# Mutating a minibinder against UDP-N-acetylbacillosamine N-acetyltransferase

The target is UDP-N-acetylbacillosamine N-acetyltransferase from a Synergistaceae bacterium.

Target sequence: MPKRPLYIIGAGSQSKVLLSMIQECGKECAGIFDDDEKLFGSTLWGVPVRGRISDMPDKEETEAFIAIGDNNTREEVSGRFRNVSWSLLVHPEACIHSSVEMGEGSAIFPGTIIHAESVIGRHVIINSAAVLGYGTRIGDFSHIGMRCSIADKVIIDKNVLLGMGSVIIPKVHILNDVTIGAGSTIIKNLGPGGVYVGNPARRVLRPIIDTEEP

Starting binder sequence: DALAEIAQNYYEELMRLIEAFAKKLEKFDEEDDEEGMEKAYADFQQSLARMLDRYMEQRAAERARRRQ

Structure prediction before any mutation:
């Protein structure tokens, strides 16, 4: 029986990265859907841009992956379809314990280690060379930047952006909609919402103008 | 499995490194020692870079051996 065609949604810069990953997973991409009409009929590394996102068939025989880095946009696009089979892409160079559960639409990039009992949600991006400790949980639509180090029993809720090279100590809970700047160290629970940066990470506040103090 | 052992060793070493780093950061933050925090961060990143390079080399060598 022939394999289902695999499509990607998005023809931006992230699409080349995902096309490379699809090839390394031993799969072929049958086409790209993107709303930018200027791209219609063009190709990206030989893969045709077939039309608008709404042109992709919404049925279980359609396997697709949302090649969009922005968490909110990825979530919005996923909600436009009811029946599509969202692909799970796991790079052969990733090292994932057999007990790990992973949701559809997620991508695990090369060099990443996911230890036992961890749970990865739907449409999650775990970028290159990240380490997820024992029993971690990553909520839907979250993006774990490259080289992040996430210790045991950390819980990350949905729609979190963990900037590249960040570190989280054990048992920290990051609530939904948090953005963490690159190279941050998280030693306390964060959120919901907000942008945090630093070592240790602190919430970014509006500037306070201080004409007198050091 | 050699690949599993390589990953397990890296994971264990990394968890120990994170624990030591976090303790230093917490202490220096309480003391308002910005120089201590910056040095602890720099030392951690240097150690992590060497560990990651070693991990990636070990994985590449093992996968090449399996293809032969």
């Amino acid at each position: 029986m022939p394999k289902r065609p695999l499509y990607i949604i998005g023809a931006g810069s992230q699409s080349k990265v995902l096309l490379s990953m699809i090839q390394e997973c031993g799969k072929e991409c049958a086409g790209i859907f993107d709303d930018d009409e200027k791209l219609f009929g063009s190709t990206l590394w030989g893969v045709p841009v077939r039309g608008r996102i709404s042109d992709m068939p919404d049925k279980e025989e359609t396997e697709a992956f949302i090649a969009i880095g922005d968490n909110n946009t990825r979530e919005e696009v996923s909600g436009r379809f009811r029946n599509v089979s969202w692909s799970l892409l796991v790079h052969p160079e990733a090292c994932i314990h057999s007990s790990v559960e992973m949701g559809e639409g997620s991508a695990i990039f090369p060099g990443t280690i996911i230890h036992a009992e961890s749970v990865i949600g739907r449409h999650v991006i775990i970028n290159s060379a990240a380490v997820l400790g024992y029993g971690t949980r990553i909520g839907d639509f979250s993006h774990i930047g490259m080289r992040c180090s996430i210790a045991d029993k950390v819980i990350i809720d949905k729609n979190v952006l963990l900037g590249m090279g960040s570190v989280i100590i054990p048992k920290v809970h990051i609530l939904n909609d948090v953005t963490i700047g690159a190279g941050s160290t998280i030693i306390k629970n964060l959120g919901p919402g907000g942008v945090y940066v630093g070592n240790p990470a602190r919430r970014v506040l509006r500037p306070i103008i201080d004409t007198e103090e050091p | 499995d050699a690949l599993a052992e390589i990953a397990q060793n890296y994971y264990e070493e990394l968890m120990r490194l994170i624990e030591a780093f976090a303790k230093k950061l917490e202490k220096f933050d309480e003391e308002d020692d910005e120089e201590g925090m910056e040095k602890a961060y720099a030392d951690f990143q240097q150690s992590l870079a060497r560990m990651l390079d070693r991990y990636m080399e070990q994985r590449a060598a093992e996968r090449a051996r399996r293809r032969q």

All structures and binding outcomes here are computational predictions, not measurements.

## Y41N + L52F

Consider Y41N + L52F, which is predicted to improve binding. Both positions lie in the binder's second helix and keep their partners: N41 meets target N199, and F52 lies against target A129 and R147. The aromatic ring may cover that surface better than leucine, although neither mutation is tested alone. Both are carried forward.

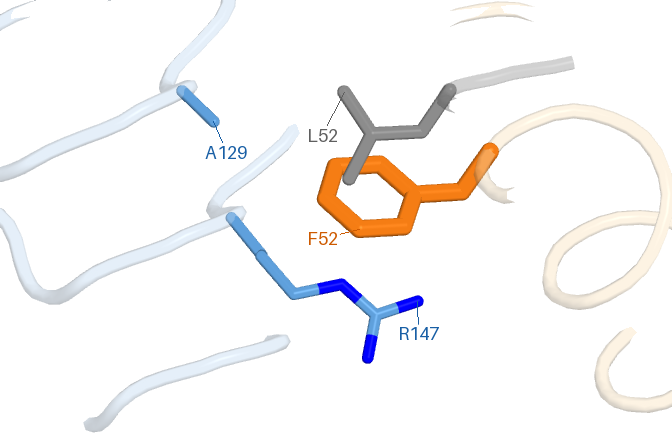
L52F beside target A129 and R147, with the old side chain in gray, the new one in orange and target residues in blue. In every panel, a dashed line is a polar contact in that particular model; a bond that most other predictions lack is treated as absent in the text.

## Y11H + Y55M + R59V + R63Y

Once Y11H + Y55M + R59V + R63Y is introduced, the predicted interaction weakens sharply, and the binder cannot be placed reliably. In the best design so far, Y11 hydrogen-bonds to target D152, Y55 rests against target I113, and both arginines form salt bridges with target E93. Disturbing these anchors together probably costs too much. The variant is discarded.

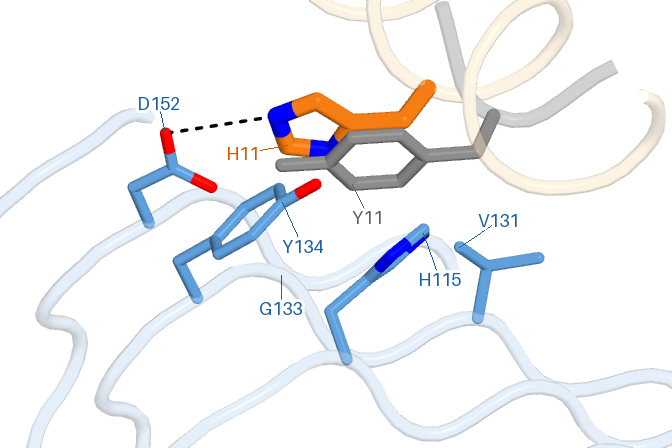
Y11H with target H115, V131, G133, Y134 and D152.

## A22G + E57A

With the best design so far as the baseline, A22G + E57A raises predicted affinity. In the first helix, G22 only grazes target I169, which alanine contacted more fully, while binder D29 gains contact with target I187. Position 57 has no lasting target partner before or after. These contacts do not readily explain the gain. Both mutations are kept.

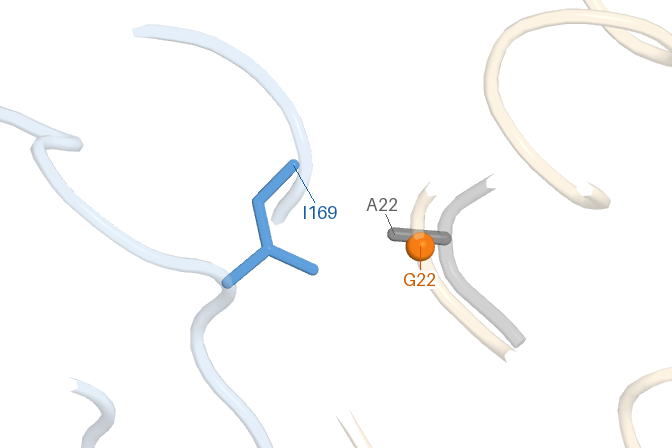
A22G beside target I169.

## M15K

Consider M15K, which is expected to worsen binding. Methionine in the first helix lies against target A151, whereas lysine forms a salt bridge with target D152. The ion pair apparently fails to repay the lost nonpolar contact, perhaps because charged groups are costly to remove from water. M15 stays.

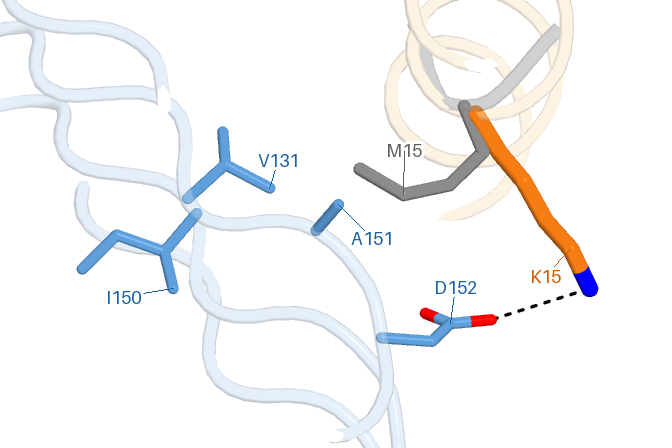
M15K with target V131, I150, A151 and D152.

## L3E + I18F

Once L3E + I18F is introduced, the modelled interaction weakens greatly. Position 3 loses a marginal contact with target C95. Binder I18 sits against target V167 and I169; phenylalanine keeps V167 but trades I169 for S149, I150 and A151. Binder A7, L14 and Y55 also lose contacts, suggesting that the bulky ring shifts the binder. Neither mutation is kept.

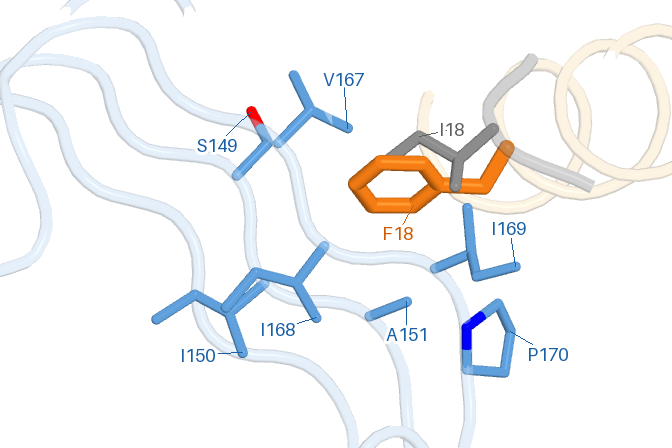
I18F among target S149, I150, A151, V167, I168, I169 and P170.

## Y11S + F44V

Against the best design so far, Y11S + F44V lowers predicted affinity. Serine hydrogen-bonds to target H115 but loses tyrosine's contacts with target G133 and D152, and binder Q8 loses its own bond to H115. In the second helix, V44 lacks phenylalanine's contact with target V167. Both replacements seem too short for these sites, and both are dropped.

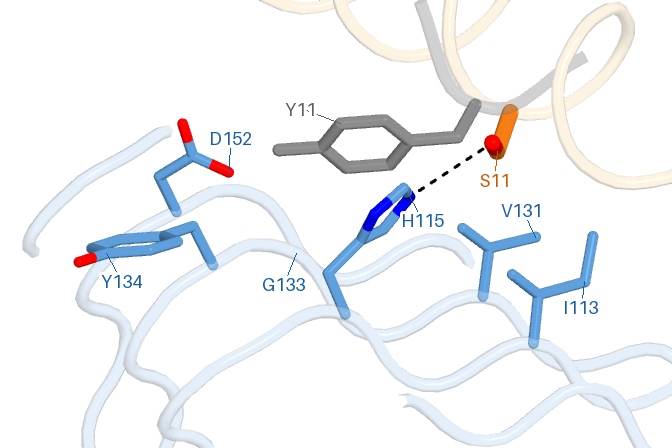
Y11S with target I113, H115, V131, G133, Y134 and D152.

## M15N + K24Q

Consider M15N + K24Q, which is predicted to worsen binding substantially. Asparagine gives up target A151 and only brushes target D152, while the hydrogen bond from binder Q8 to target H115 disappears. Position 24 has no stable target contact in either form. Together with M15K, this suggests that position 15 prefers a nonpolar side chain. The variant is set aside.

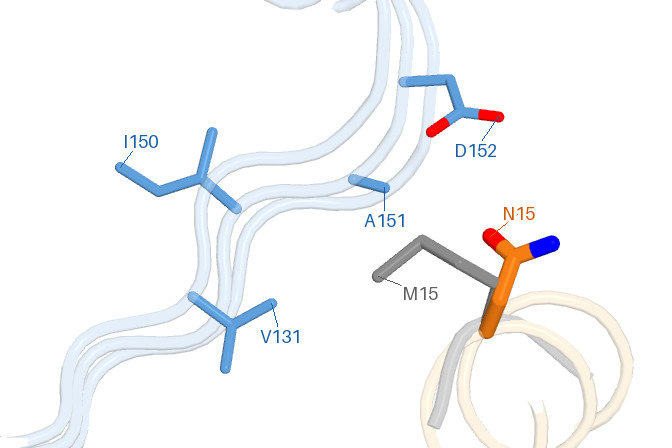
M15N near target V131, I150, A151 and D152.

## E26D

Once E26D is introduced, the computed interaction weakens. Glutamate in the first helix reaches target I169, but aspartate makes only a glancing contact with target I187, and binder D29 loses its contact with I187. With the charge unchanged, the likely cause is the missing methylene group, which reduces reach and nonpolar surface. E26 stays.

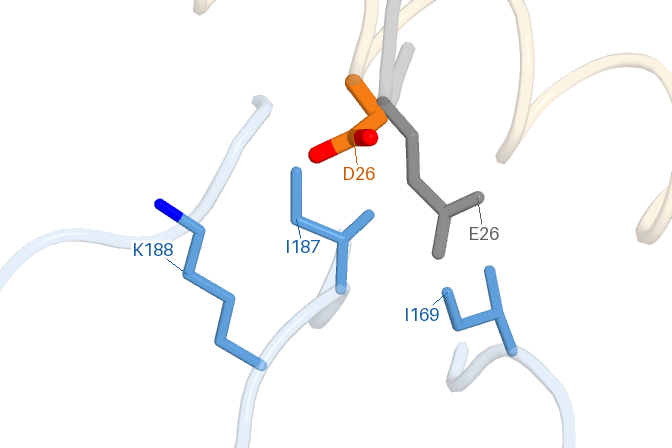
E26D near target I169, I187 and K188.

## Q8Y + M37L + F44T + F52R

Relative to the best design so far, Q8Y + M37L + F44T + F52R lowers predicted affinity. Y8 touches target H115 without glutamine's hydrogen bond, L37 preserves contact with target P200, and T44 loses target V167. R52 loses target A129 and places a positive charge beside target R147. Repulsion and lost packing are both plausible causes. None of these mutations is retained.

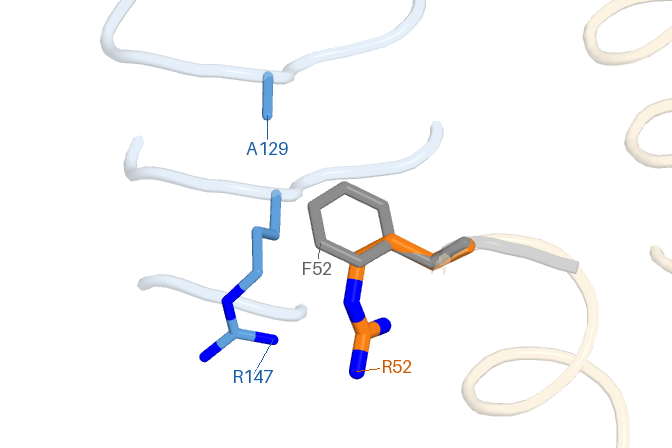
F52R beside target A129 and R147.

## Y11F + L25P + Y55S + R59K

Consider Y11F + L25P + Y55S + R59K, which is expected to worsen binding severely and yields no dependable model of the complex. Phenylalanine lacks the hydroxyl that bonds to target D152, and proline may distort the first helix where L25 meets target T185 and I187. The other mutations alter residues that engage target I113 and E93. No single cause can be isolated, and the variant is discarded.

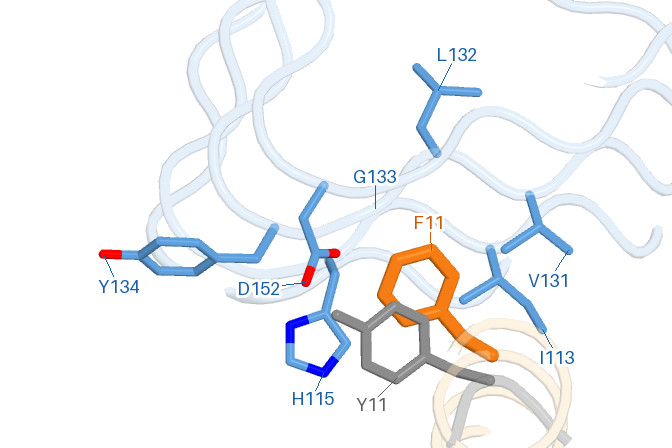
Y11F, with the variant laid onto the earlier design's pose, near target I113, H115, V131, L132, G133, Y134 and D152.

## L14Y

Once L14Y is introduced, the predicted interaction weakens drastically, leaving the binder's position uncertain. Leucine in the first helix fits against target V131 and S149. Since this mutation is made alone, it suggests that the site has little room for a large ring with a polar tip. L14 stays.

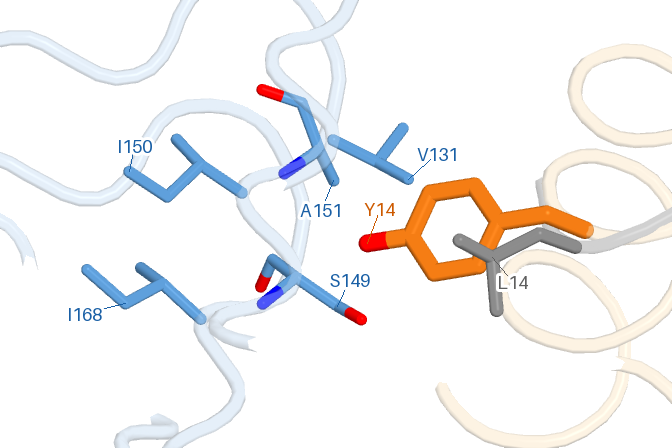
L14Y among target V131, S149, I150, A151 and I168.

## L25F + D29W

With the best design so far as the baseline, L25F + D29W lowers computed affinity. Both aromatic residues contact target I187, as their predecessors do, and add target P200, but position 25 loses target T185. Two large rings one helical turn apart may crowd this patch. Neither is kept.

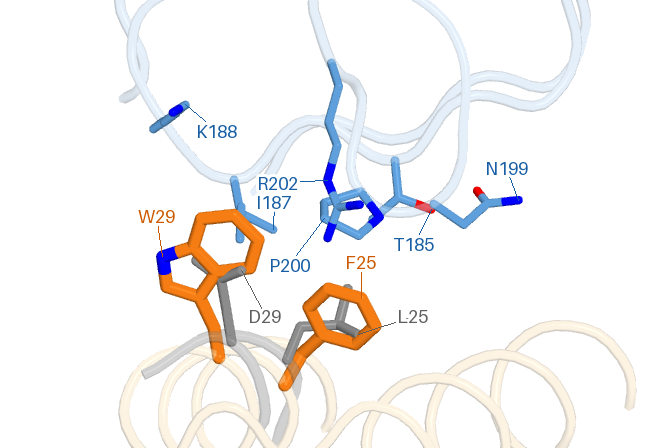
L25F + D29W with target T185, I187, K188, N199, P200 and R202.

## F21Y

Consider F21Y, which is predicted to improve binding. The ring in the first helix still rests against target T185 and now hydrogen-bonds to it as well. Binder N41 gains a hydrogen bond to target N199, and binder L25 shifts from target I187 to N199. The added hydroxyl probably helps by finding a partner without sacrificing the ring's contact. Y21 is carried forward.

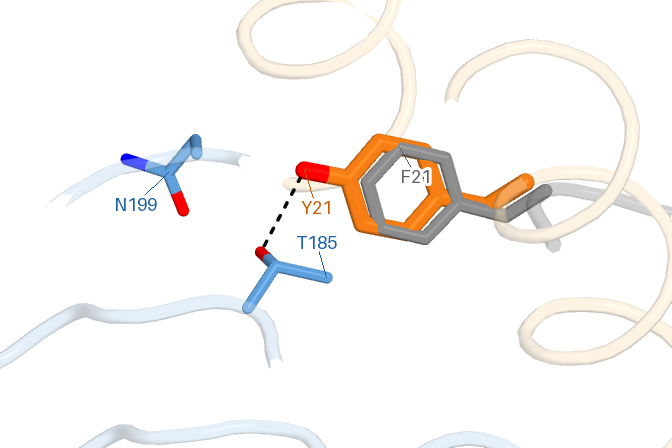
F21Y with target T185 and N199.

## K39Q

Once K39Q is introduced, the modelled interaction remains essentially unaltered. Neither side chain at this second-helix position makes lasting contact with the target, so the charge here probably matters little. K39 stays.

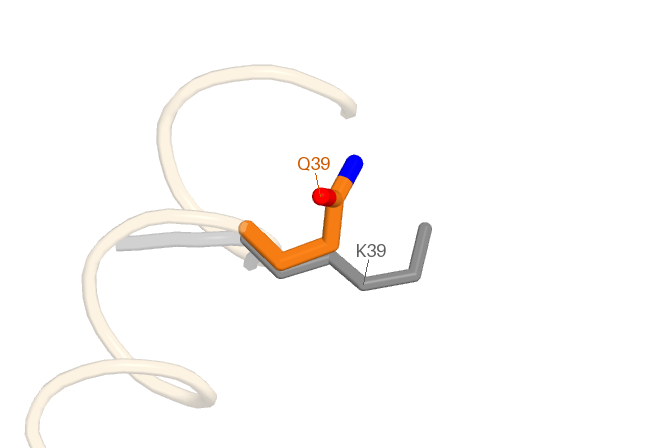
K39Q, with no target residue close enough to be drawn.

## E26I + M37I + L48D + R66Q

Compared with the best design so far, E26I + M37I + L48D + R66Q raises predicted affinity. In this background E26 contacts target I187, whereas isoleucine spans both I169 and I187, a nonpolar pair suited to it. In the second helix, D48 forms a salt bridge with target R147, where leucine had no stable partner. I37 keeps target P200, and position 66 remains without a steady contact. I26 and D48 are plausible contributors, but their effects are not separated. All four mutations are kept.

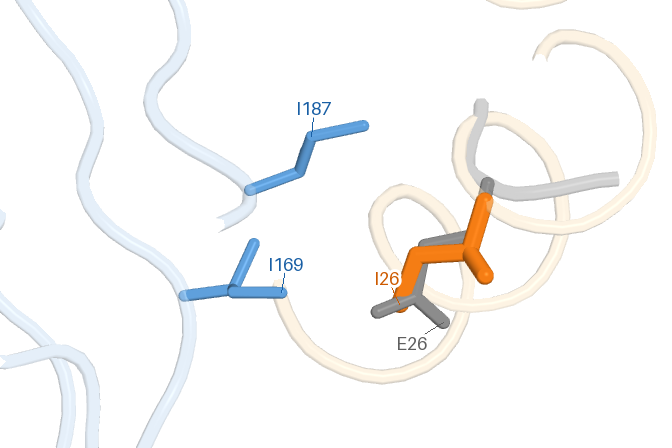
E26I beside target I169 and I187.

## R63K

Consider R63K, which is expected to leave binding about the same. Near the end of the second helix, lysine preserves the salt bridge with target E93, though arginine's additional packing there is lost, as is the contact of binder F52 with target A129. Either positive side chain seems adequate. R63 stays.

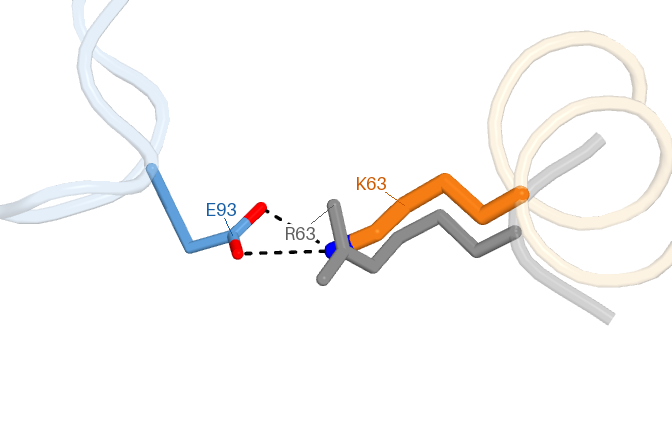
R63K beside target E93.

## The resulting design

The best design overall carries F21Y + A22G + E26I + M37I + Y41N + L48D + L52F + E57A + R66Q. It is predicted to bind far better than the starting binder, with a confidently modelled interface.

Final sequence: DALAEIAQNYYEELMRLIEAYGKKLIKFDEEDDEEGIEKANADFQQSDARMFDRYMAQRAAERARQRQ

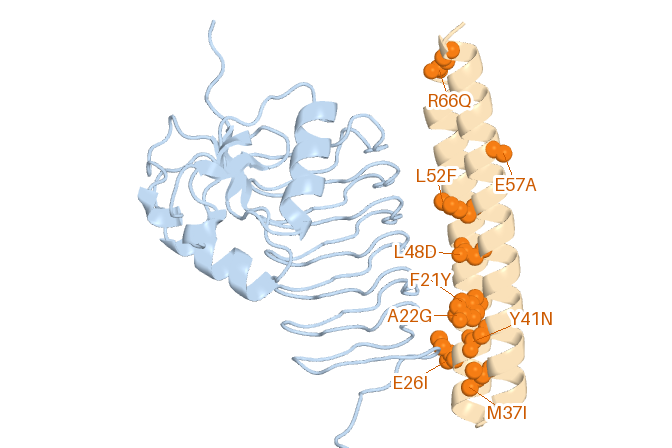
The final complex, with the target in pale blue, the binder in pale orange and side chains that differ from the start as orange spheres.

## What this target wants from a binder

The predictions favor nonpolar side chains of matching size against the target's loops. On the first helix, binder L14 meets target V131, M15 meets A151, I18 meets V167 and I169, L25 meets T185, I187 and P200, and I26 bridges I169 and I187. On the second, binder F44 covers target V167, and F52 covers A129 and R147.

They also favor polar groups with specific partners. Binder Y11 and Y21 combine ring contacts with hydrogen bonds to target D152 and T185, respectively, while binder Q8 bonds to target H115 and binder N41 to the backbone of target N199. Acidic binder residues D29 and D48 pair with target R202 and R147, and positive charges at binder positions 59 and 63 complement target E93.

Single mutations argue against tyrosine at binder position 14, lysine at 15 and aspartate at 26. Combined mutations argue, less directly, against extra bulk at 18, 25 and 29, small residues at 11 and 44, proline at 25, and a positive charge beside target R147. In these predictions, an added contact or salt bridge is no guarantee of improvement when it comes at the cost of existing packing.